# A nanobody against tRNA-specific adenosine deaminase

The target is a bacterial tRNA-specific adenosine deaminase, the enzyme that converts adenosine to inosine in tRNA. The sequence used here, from Alphaproteobacteria, may be one domain of the protein.

Target: MTAPSFMDLALKAAEMAGKSGEVPIGCVIVLNNEVVATAGNRTLTDRDPTAHAEILAIRQATSAVGSERLIDCDLYVTLEPCTMCAGAISLARIRRLYYGAADPKGGAVESGVRFFASKTCHHVPEVYSAVGETEAATLLRDFFKARR

The binder is a nanobody, a single antibody domain that reaches its target mainly through three loops: CDR1, CDR2 and CDR3. Residues are numbered sequentially along each chain.

Starting nanobody: DVQLVESGGGLVQAGGSLRVSCAASGRTSILIVYGWFRQAPGKEREFVAAILPDFDLTYYADSVKGRFTISRDSAKNTVYLQMNSLKPEDTAVYYCAAAKRWNVVRGLRPSSFHYWGQGTQVTVSS

Predicted complex (target, then binder):
Amino acid sequence: MTAPSFMDLALKAAEMAGKSGEVPIGCVIVLNNEVVATAGNRTLTDRDPTAHAEILAIRQATSAVGSERLIDCDLYVTLEPCTMCAGAISLARIRRLYYGAADPKGGAVESGVRFFASKTCHHVPEVYSAVGETEAATLLRDFFKARR
Amino acid sequence: DVQLVESGGGLVQAGGSLRVSCAASGRTSILIVYGWFRQAPGKEREFVAAILPDFDLTYYADSVKGRFTISRDSAKNTVYLQMNSLKPEDTAVYYCAAAKRWNVVRGLRPSSFHYWGQGTQVTVSS
């Protein structure tokens, strides 16, 4: 049996968030080939507009590794990060960002404000887009269709 | 920081069922994997089952697959092991374990788990 990819795990976390009524966005953070954090979106559950999968995963990872800097960590998220999360990724010094579906309306990496190109962004991760894009987009589309 | 407490062990006849529980307390938000292990007298501790609730993933040892079910109640921070069709060879001390990291390649070995409960005895009579 082949081990799941890290984006597959982020997609599973996204599915679990969707089953809870949240927008199905999932995130995992990896250090030295180990998952050190996992989160799905929780803005409704926690009544917290900042409880995005990336924010929750970063907080979990810093606690798990014992550092506010995640220099050697890779972050996998199923949807393009918004401005807030791109900022958090930069502040955490994430090494690599992998994201699934583009978000033309709210994304801030290759869409919108393109935060990592900003003069006030002092740490830029390596960025890899469209990782598991079809699966991520399908999950979001199916979620919103079911809630029309 | 994390404490795991098992309960529900006991004596049961072969073919019977038993449910053991593991209550987690403390800094449980950092936990990624919950597992059950067991140790019979004179044997090494062996993997029984694991759950990664954030991924909806479960794993079972071949010897218990189809008979045992691991589950979690997130509201109670409790992990359960439902043991059906019990056999005398299932007799062991059952340990709850948890991990704050998961290596997808190395699998689910005792050395991969960071927190352990005290164990609960399950005895299956023939």

Every structure and every binding outcome below is a calculation; nothing here was measured in a laboratory.

In the modelled complex, the nanobody sits on a largely nonpolar surface formed by target helices and strands, with charged residues such as K12, K19 and E34 among the greasy ones. From CDR1, binder I32 lies against target V35 and V36, while R27 and the backbone of S29 hydrogen-bond to target S63 and Q60. From CDR2, binder F55 covers target L9, K12, A13, V28 and T38. Its neighbor D54 touches T38, D56 contacts M16 and forms a salt bridge with K19, and L57 rests on K12. From CDR3, binder R101 lies along target E34 and V36, W102 contacts L9 and pairs backbone to backbone with V35, and V104 sits against A3.

Each mutant is compared with the best design so far, which at first is the starting nanobody.

## 1. I30N

This CDR1 mutation swaps a greasy side chain for a polar one. The mutant is about as likely to bind as the starting design, by the model, so the start stays the best design so far. I30 only grazes target Q60 and S63. N30 hydrogen-bonds to S63, and binder R101 gains a hydrogen bond to the backbone of target A64. The added polar contacts bring no predicted benefit, perhaps because these groups could bond to water just as well when unbound.

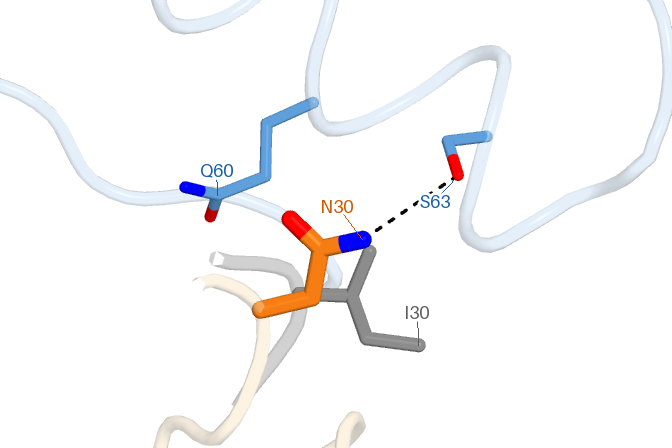
I30N in close-up, with the old side chain in gray, the new one in orange, and target residues Q60 and S63 in blue. Dashes in these pictures mark polar contacts in a single prediction; some don't hold up in repeat predictions, and the text doesn't count them.

## 2. L57V

In CDR2, leucine gives way to the slightly smaller valine. By the model, this mutant is much less likely to bind, and the starting design is kept. L57 lies against the side chain of target K12. With V57 the model settles on no reliable placement, so its contacts can't be read. A plausible inference is that the shorter side chain covers the nonpolar part of K12 less well.

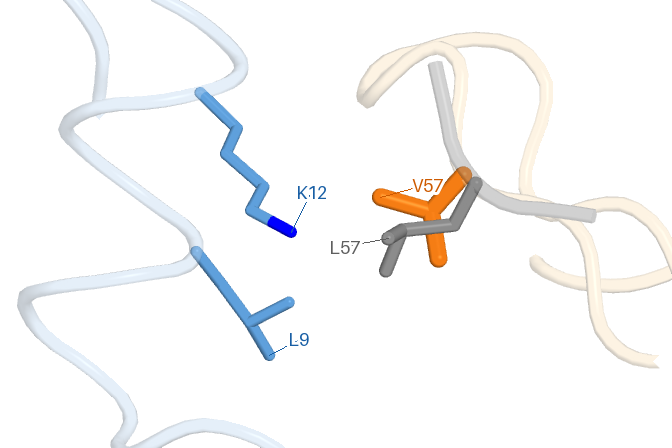
L57V in close-up, with target residues L9 and K12.

## 3. S29T

This mutation adds one methyl group in CDR1 and keeps the hydroxyl. The model calls the mutant no more and no less likely to bind, to within a small margin, and the starting design remains the best so far. Before and after, the contact is a hydrogen bond from the binder's backbone at position 29 to target Q60. Since the side chain isn't what makes that bond, a small change to it would be expected to matter little.

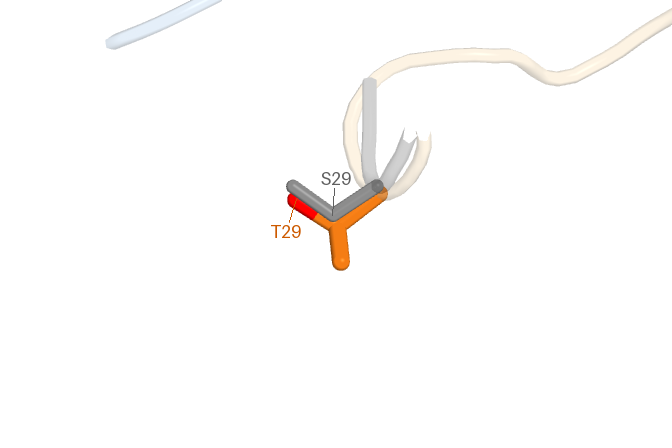
S29T in close-up; no target residue is close enough to be drawn.

## 4. V105P

Here proline replaces valine in CDR3. The mutant is much less likely to bind, by the model, and is not carried forward. V105 has no steady contact with the target, and P105 merely brushes A3, so lost contacts can't account for the drop. Proline restricts the backbone and cannot donate a backbone hydrogen bond, so the likelier cause is a disturbed loop shape.

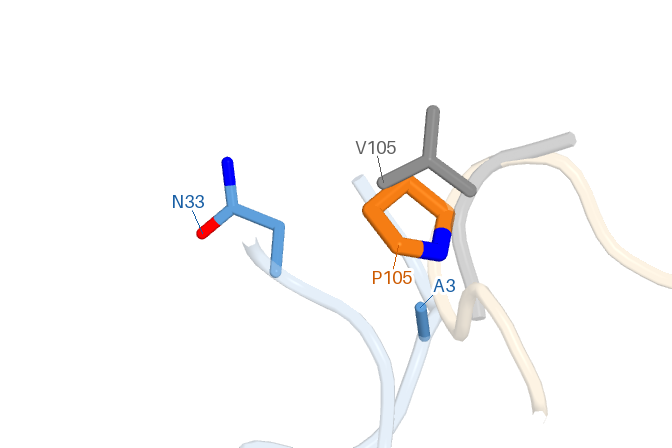
V105P in close-up, with target residues A3 and N33.

## 5. R106T

Further along CDR3, a long, positively charged arginine becomes a short, neutral threonine. This mutant is more likely to bind, by the model, and becomes the best design so far. Neither R106 nor T106 holds a steady contact with the target, so the contacts don't explain the gain.

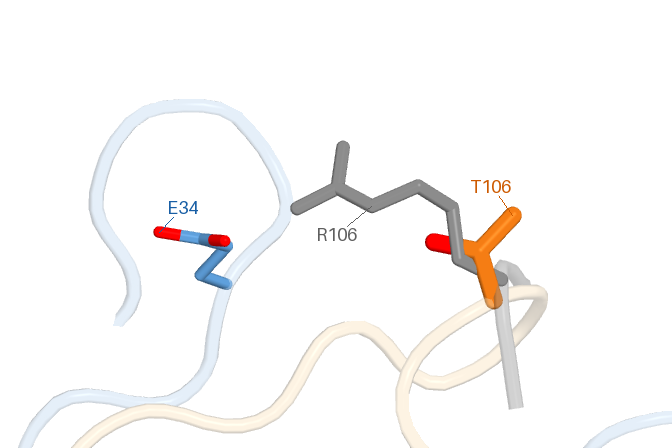
R106T in close-up, with target residue E34.

## 6. I32V

This CDR1 mutation, made on the design carrying T106, removes a single carbon from a nonpolar side chain. The model rates the mutant much less likely to bind, and I32 stays. I32 lies against target V35 and V36, but the model finds no dependable position for V32. Both side chains are nonpolar, so the difference may be one of size: valine would fill less of the space beside those two target valines.

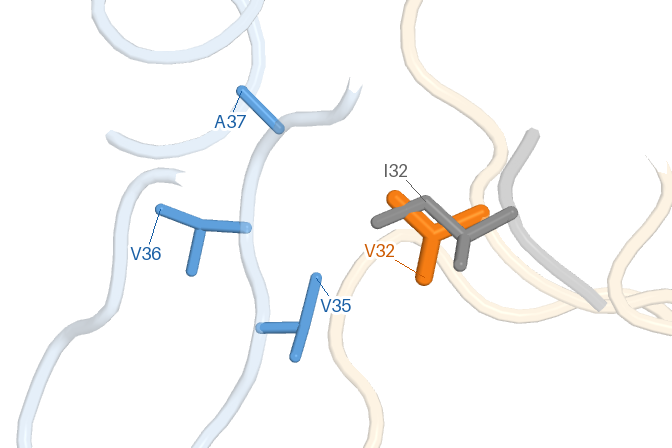
I32V in close-up, with target residues V35, V36 and A37.

## 7. V104P

At position 104 in CDR3, valine is exchanged for proline. The mutant is more likely to bind, by the model, and is the new best design so far, now carrying T106 and P104. V104 touches target A3, whereas P104 sits against P4 and F6. The salt bridge between binder R101 and target E34 disappears, yet the prediction still improves. Proline's stiffness may help hold this part of the loop in a suitable shape, though the contacts alone don't prove it.

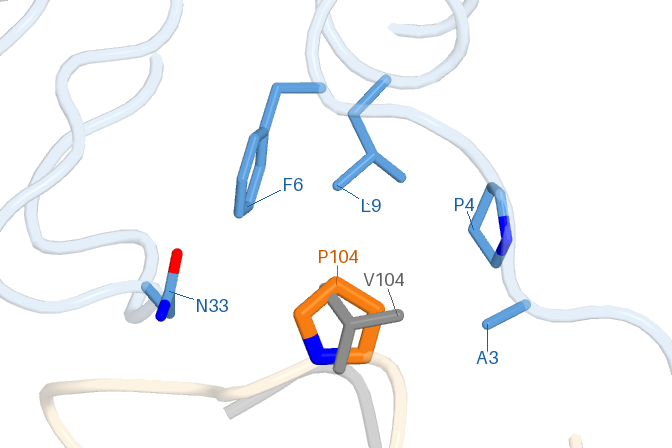
V104P in close-up, with target residues A3, P4, F6, L9 and N33.

## 8. F55E/Y59R

Two CDR2 mutations come together: F55 becomes a negatively charged glutamate, and Y59 a positively charged arginine. The double mutant is much less likely to bind, by the model, and is dropped. F55 covers target L9, K12, A13, V28 and T38, while Y59 lies against M1. Neither replacement gets a trustworthy placement. Putting charge where an aromatic ring meets mostly nonpolar neighbors is a likely problem, but this mutant can't show how much each mutation contributes.

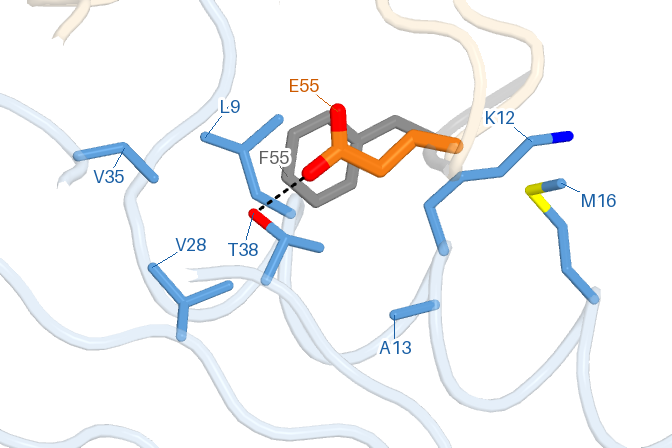
F55E in close-up, with target residues L9, K12, A13, M16, V28, V35 and T38.

## 9. P104I

Position 104 changes again, from proline to the larger, more flexible isoleucine. By the model, this mutant is much less likely to bind, so P104 is retained. I104 keeps the contacts with target P4 and F6 and adds L9, and the salt bridge between binder R101 and target E34 returns. On contacts alone it looks improved, so they don't explain the fall. Losing proline's backbone restriction is one possible reason.

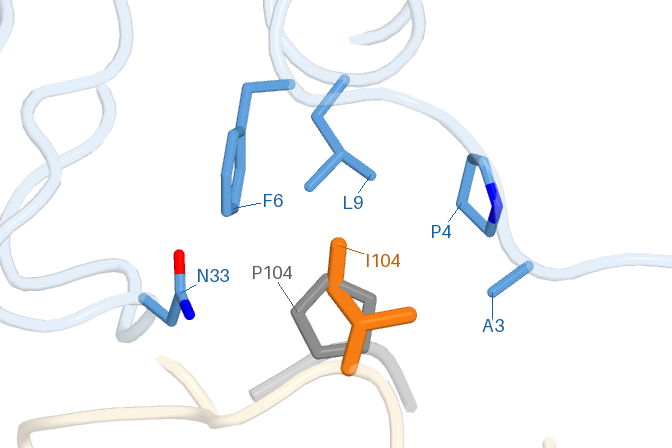
P104I in close-up, with target residues A3, P4, F6, L9 and N33.

## 10. D54A/W102F

This mutant trims an acidic residue in CDR2 to alanine and exchanges one aromatic residue for a smaller one in CDR3. It is more likely to bind, by the model, and becomes the best design so far, adding A54 and F102 to T106 and P104. D54 rests on target T38, while A54 only skims K12, A13, M16 and T38. F102 keeps what W102 had: contact with L9 and the backbone pairing with V35. The gain belongs to the pair, since neither mutation was tried alone.

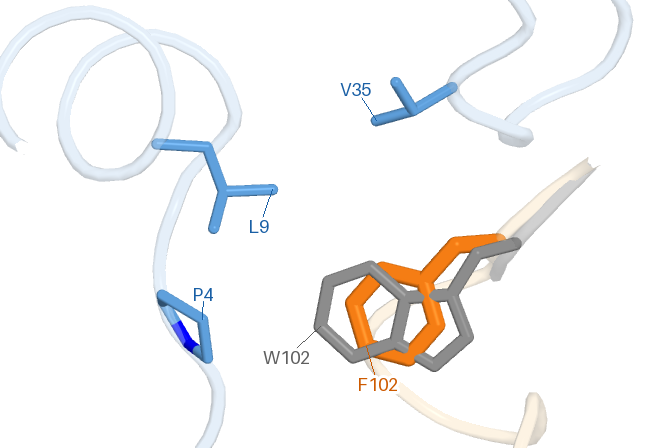
W102F in close-up, with target residues P4, L9 and V35.

## 11. F55D

A single CDR2 mutation replaces phenylalanine with aspartate, which is short and negatively charged. The mutant is much less likely to bind, by the model, and F55 is kept. The ring covers target L9, K12, A13, V28 and T38; for D55 the model offers no pose worth trusting. K12 could in principle attract an acid, but the surroundings are mainly nonpolar, and the lost greasy surface probably costs more.

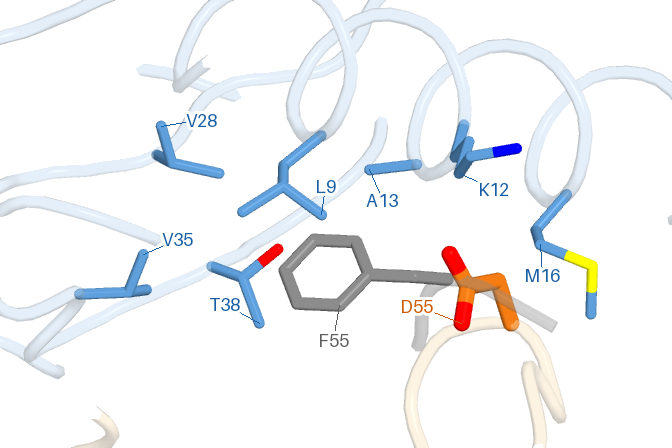
F55D in close-up, laid onto the earlier design's pose, with target residues L9, K12, A13, M16, V28, V35 and T38.

## 12. F102P

In CDR3, proline takes the place of the phenylalanine at position 102. By the model, the mutant is much less likely to bind, and F102 remains. F102 contacts target L9 and pairs through its backbone with V35, while P102 has no confidently modelled position. Proline lacks the aromatic ring and cannot donate a backbone hydrogen bond, so either loss could contribute.

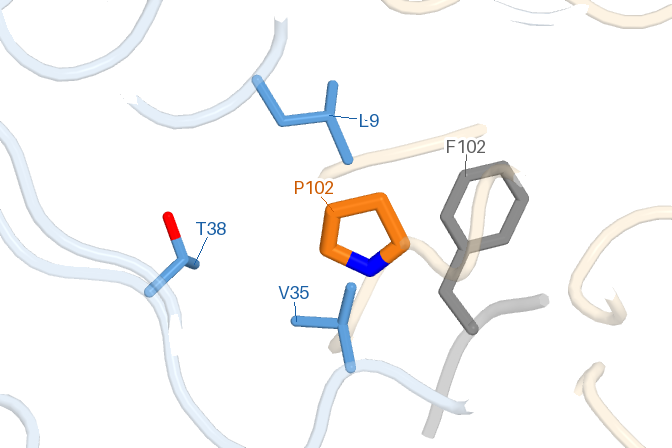
F102P in close-up, with target residues L9, V35 and T38.

## 13. V105M

This CDR3 mutation trades valine for the longer, more flexible methionine. The mutant is about as likely to bind as the best design so far, by the model, and that design is left unchanged. Both V105 and M105 make only marginal contact with target A3. The extra length seems to find nothing new to touch, which fits the flat result.

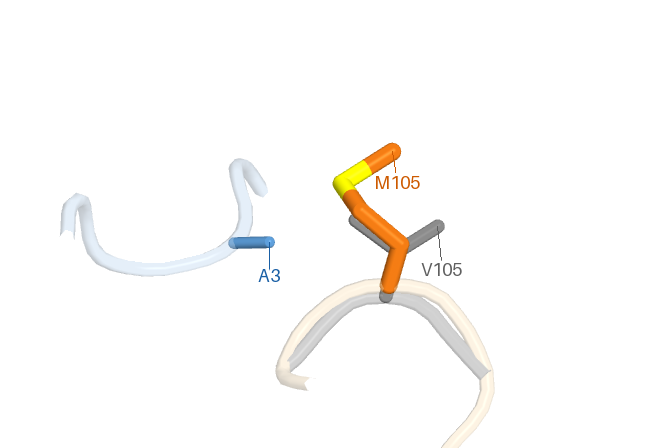
V105M in close-up, with target residue A3.

## 14. Y59L

Here CDR2 loses an aromatic ring and its hydroxyl as tyrosine becomes leucine. The model makes this mutant much less likely to bind, so Y59 stays. Y59 has only slight contact with target P4, and L59 lies more firmly against M1. The contacts therefore don't explain the drop; the tyrosine may matter in some way they don't capture.

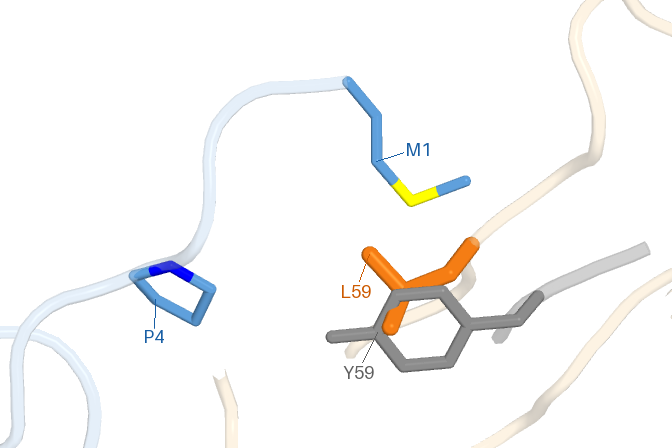
Y59L in close-up, with target residues M1 and P4.

## 15. F55S

Position 55 now receives serine, which is small, polar and uncharged. The mutant is much less likely to bind, by the model, and is not adopted. Of the target residues F55 covers, S55 keeps only K12. Binder I32 gains contact with A37 and A54 with T38, but D56 loses its salt bridge with K19, L57 its contact with K12, and F102 its contact with L9. The small side chain probably leaves too much of the nonpolar patch uncovered.

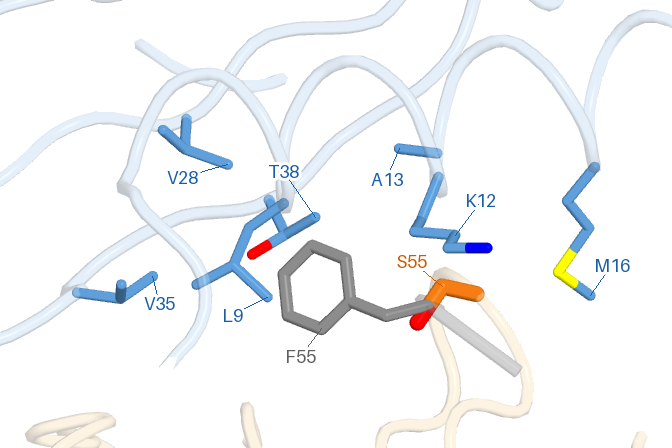
F55S in close-up, with target residues L9, K12, A13, M16, V28, V35 and T38.

## 16. P104G/S112Y

Two CDR3 mutations are made at once: proline to glycine at 104, and serine to the much bulkier tyrosine at 112. The double mutant is much less likely to bind, by the model, and the best design so far is unchanged. P104 touches target P4 and F6, while G104 has no steady contact. S112 has none either, and Y112 just reaches E34. Binder D56 also loses M16 and its salt bridge with K19. Glycine removes both side chain and stiffness, but the share of each mutation is unknown.

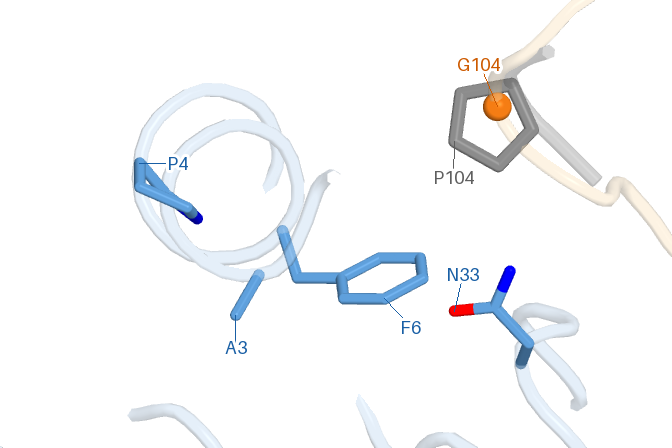
P104G in close-up, with target residues A3, P4, F6 and N33.

## 17. D56F

In CDR2, a negatively charged aspartate becomes a large aromatic phenylalanine. This mutant is less likely to bind, by the model, though the drop is not among the steepest, and D56 is kept. D56 contacts target M16 and forms a salt bridge with K19. F56 still lies against both residues but cannot pair with the lysine's charge, which probably accounts for the loss.

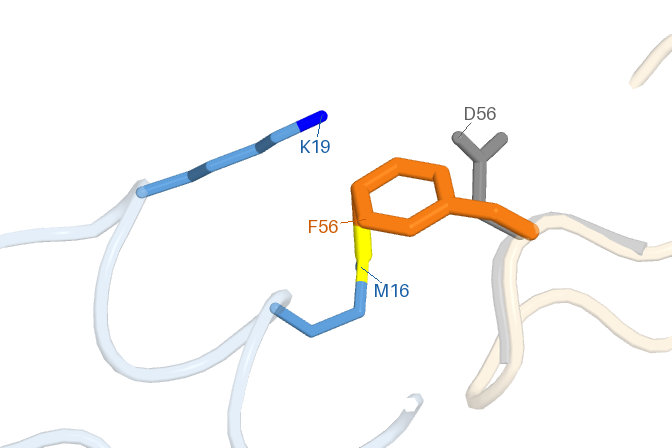
D56F in close-up, with target residues M16 and K19.

## The final design

The best design overall carries R106T, V104P, D54A and W102F. It is much more likely to bind than the starting nanobody, by the model, and its interface is predicted with confidence.

Final nanobody: DVQLVESGGGLVQAGGSLRVSCAASGRTSILIVYGWFRQAPGKEREFVAAILPAFDLTYYADSVKGRFTISRDSAKNTVYLQMNSLKPEDTAVYYCAAAKRFNPVTGLRPSSFHYWGQGTQVTVSS

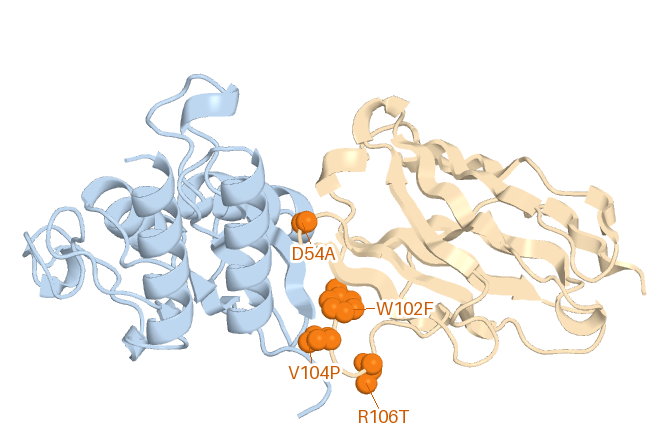
The whole final complex, with the target in pale blue, the binder in pale orange, and the side chains that differ from the start as orange spheres.

## What this target wants from a binder

The predictions favor a nonpolar core with a charged contact at its edge. At the center is binder position 55, which calls for a large aromatic side chain over target L9, K12, A13, V28 and T38. Aspartate and serine each fare badly there, and glutamate does too, though only alongside a second mutation. Position 32 favors isoleucine against V35 and V36, and position 57 favors leucine on K12; at both, even the small step down to valine is predicted to be costly.

Position 56 favors an acid facing K19, and an aromatic replacement that still touches the lysine doesn't make up for the lost charge. At 102, the predictions favor an aromatic residue beside L9, with its backbone paired to V35. Phenylalanine serves in the final design, but its merit relative to tryptophan is unsettled because it arrived together with D54A.

Proline is favored at 104, near P4 and F6, and disfavored at 102 and 105, so its place in CDR3 matters. Tyrosine is favored over leucine at 59 and threonine over arginine at 106, for reasons the contacts don't show. Positions 29, 30 and 105 tolerate some substitutions without clear gain.

The main things to avoid are polar or charged replacements at 55, trimming at 32 or 57, and judging a mutation by its contacts alone: isoleucine at 104 touches more of the target than proline, yet is predicted to bind far less well.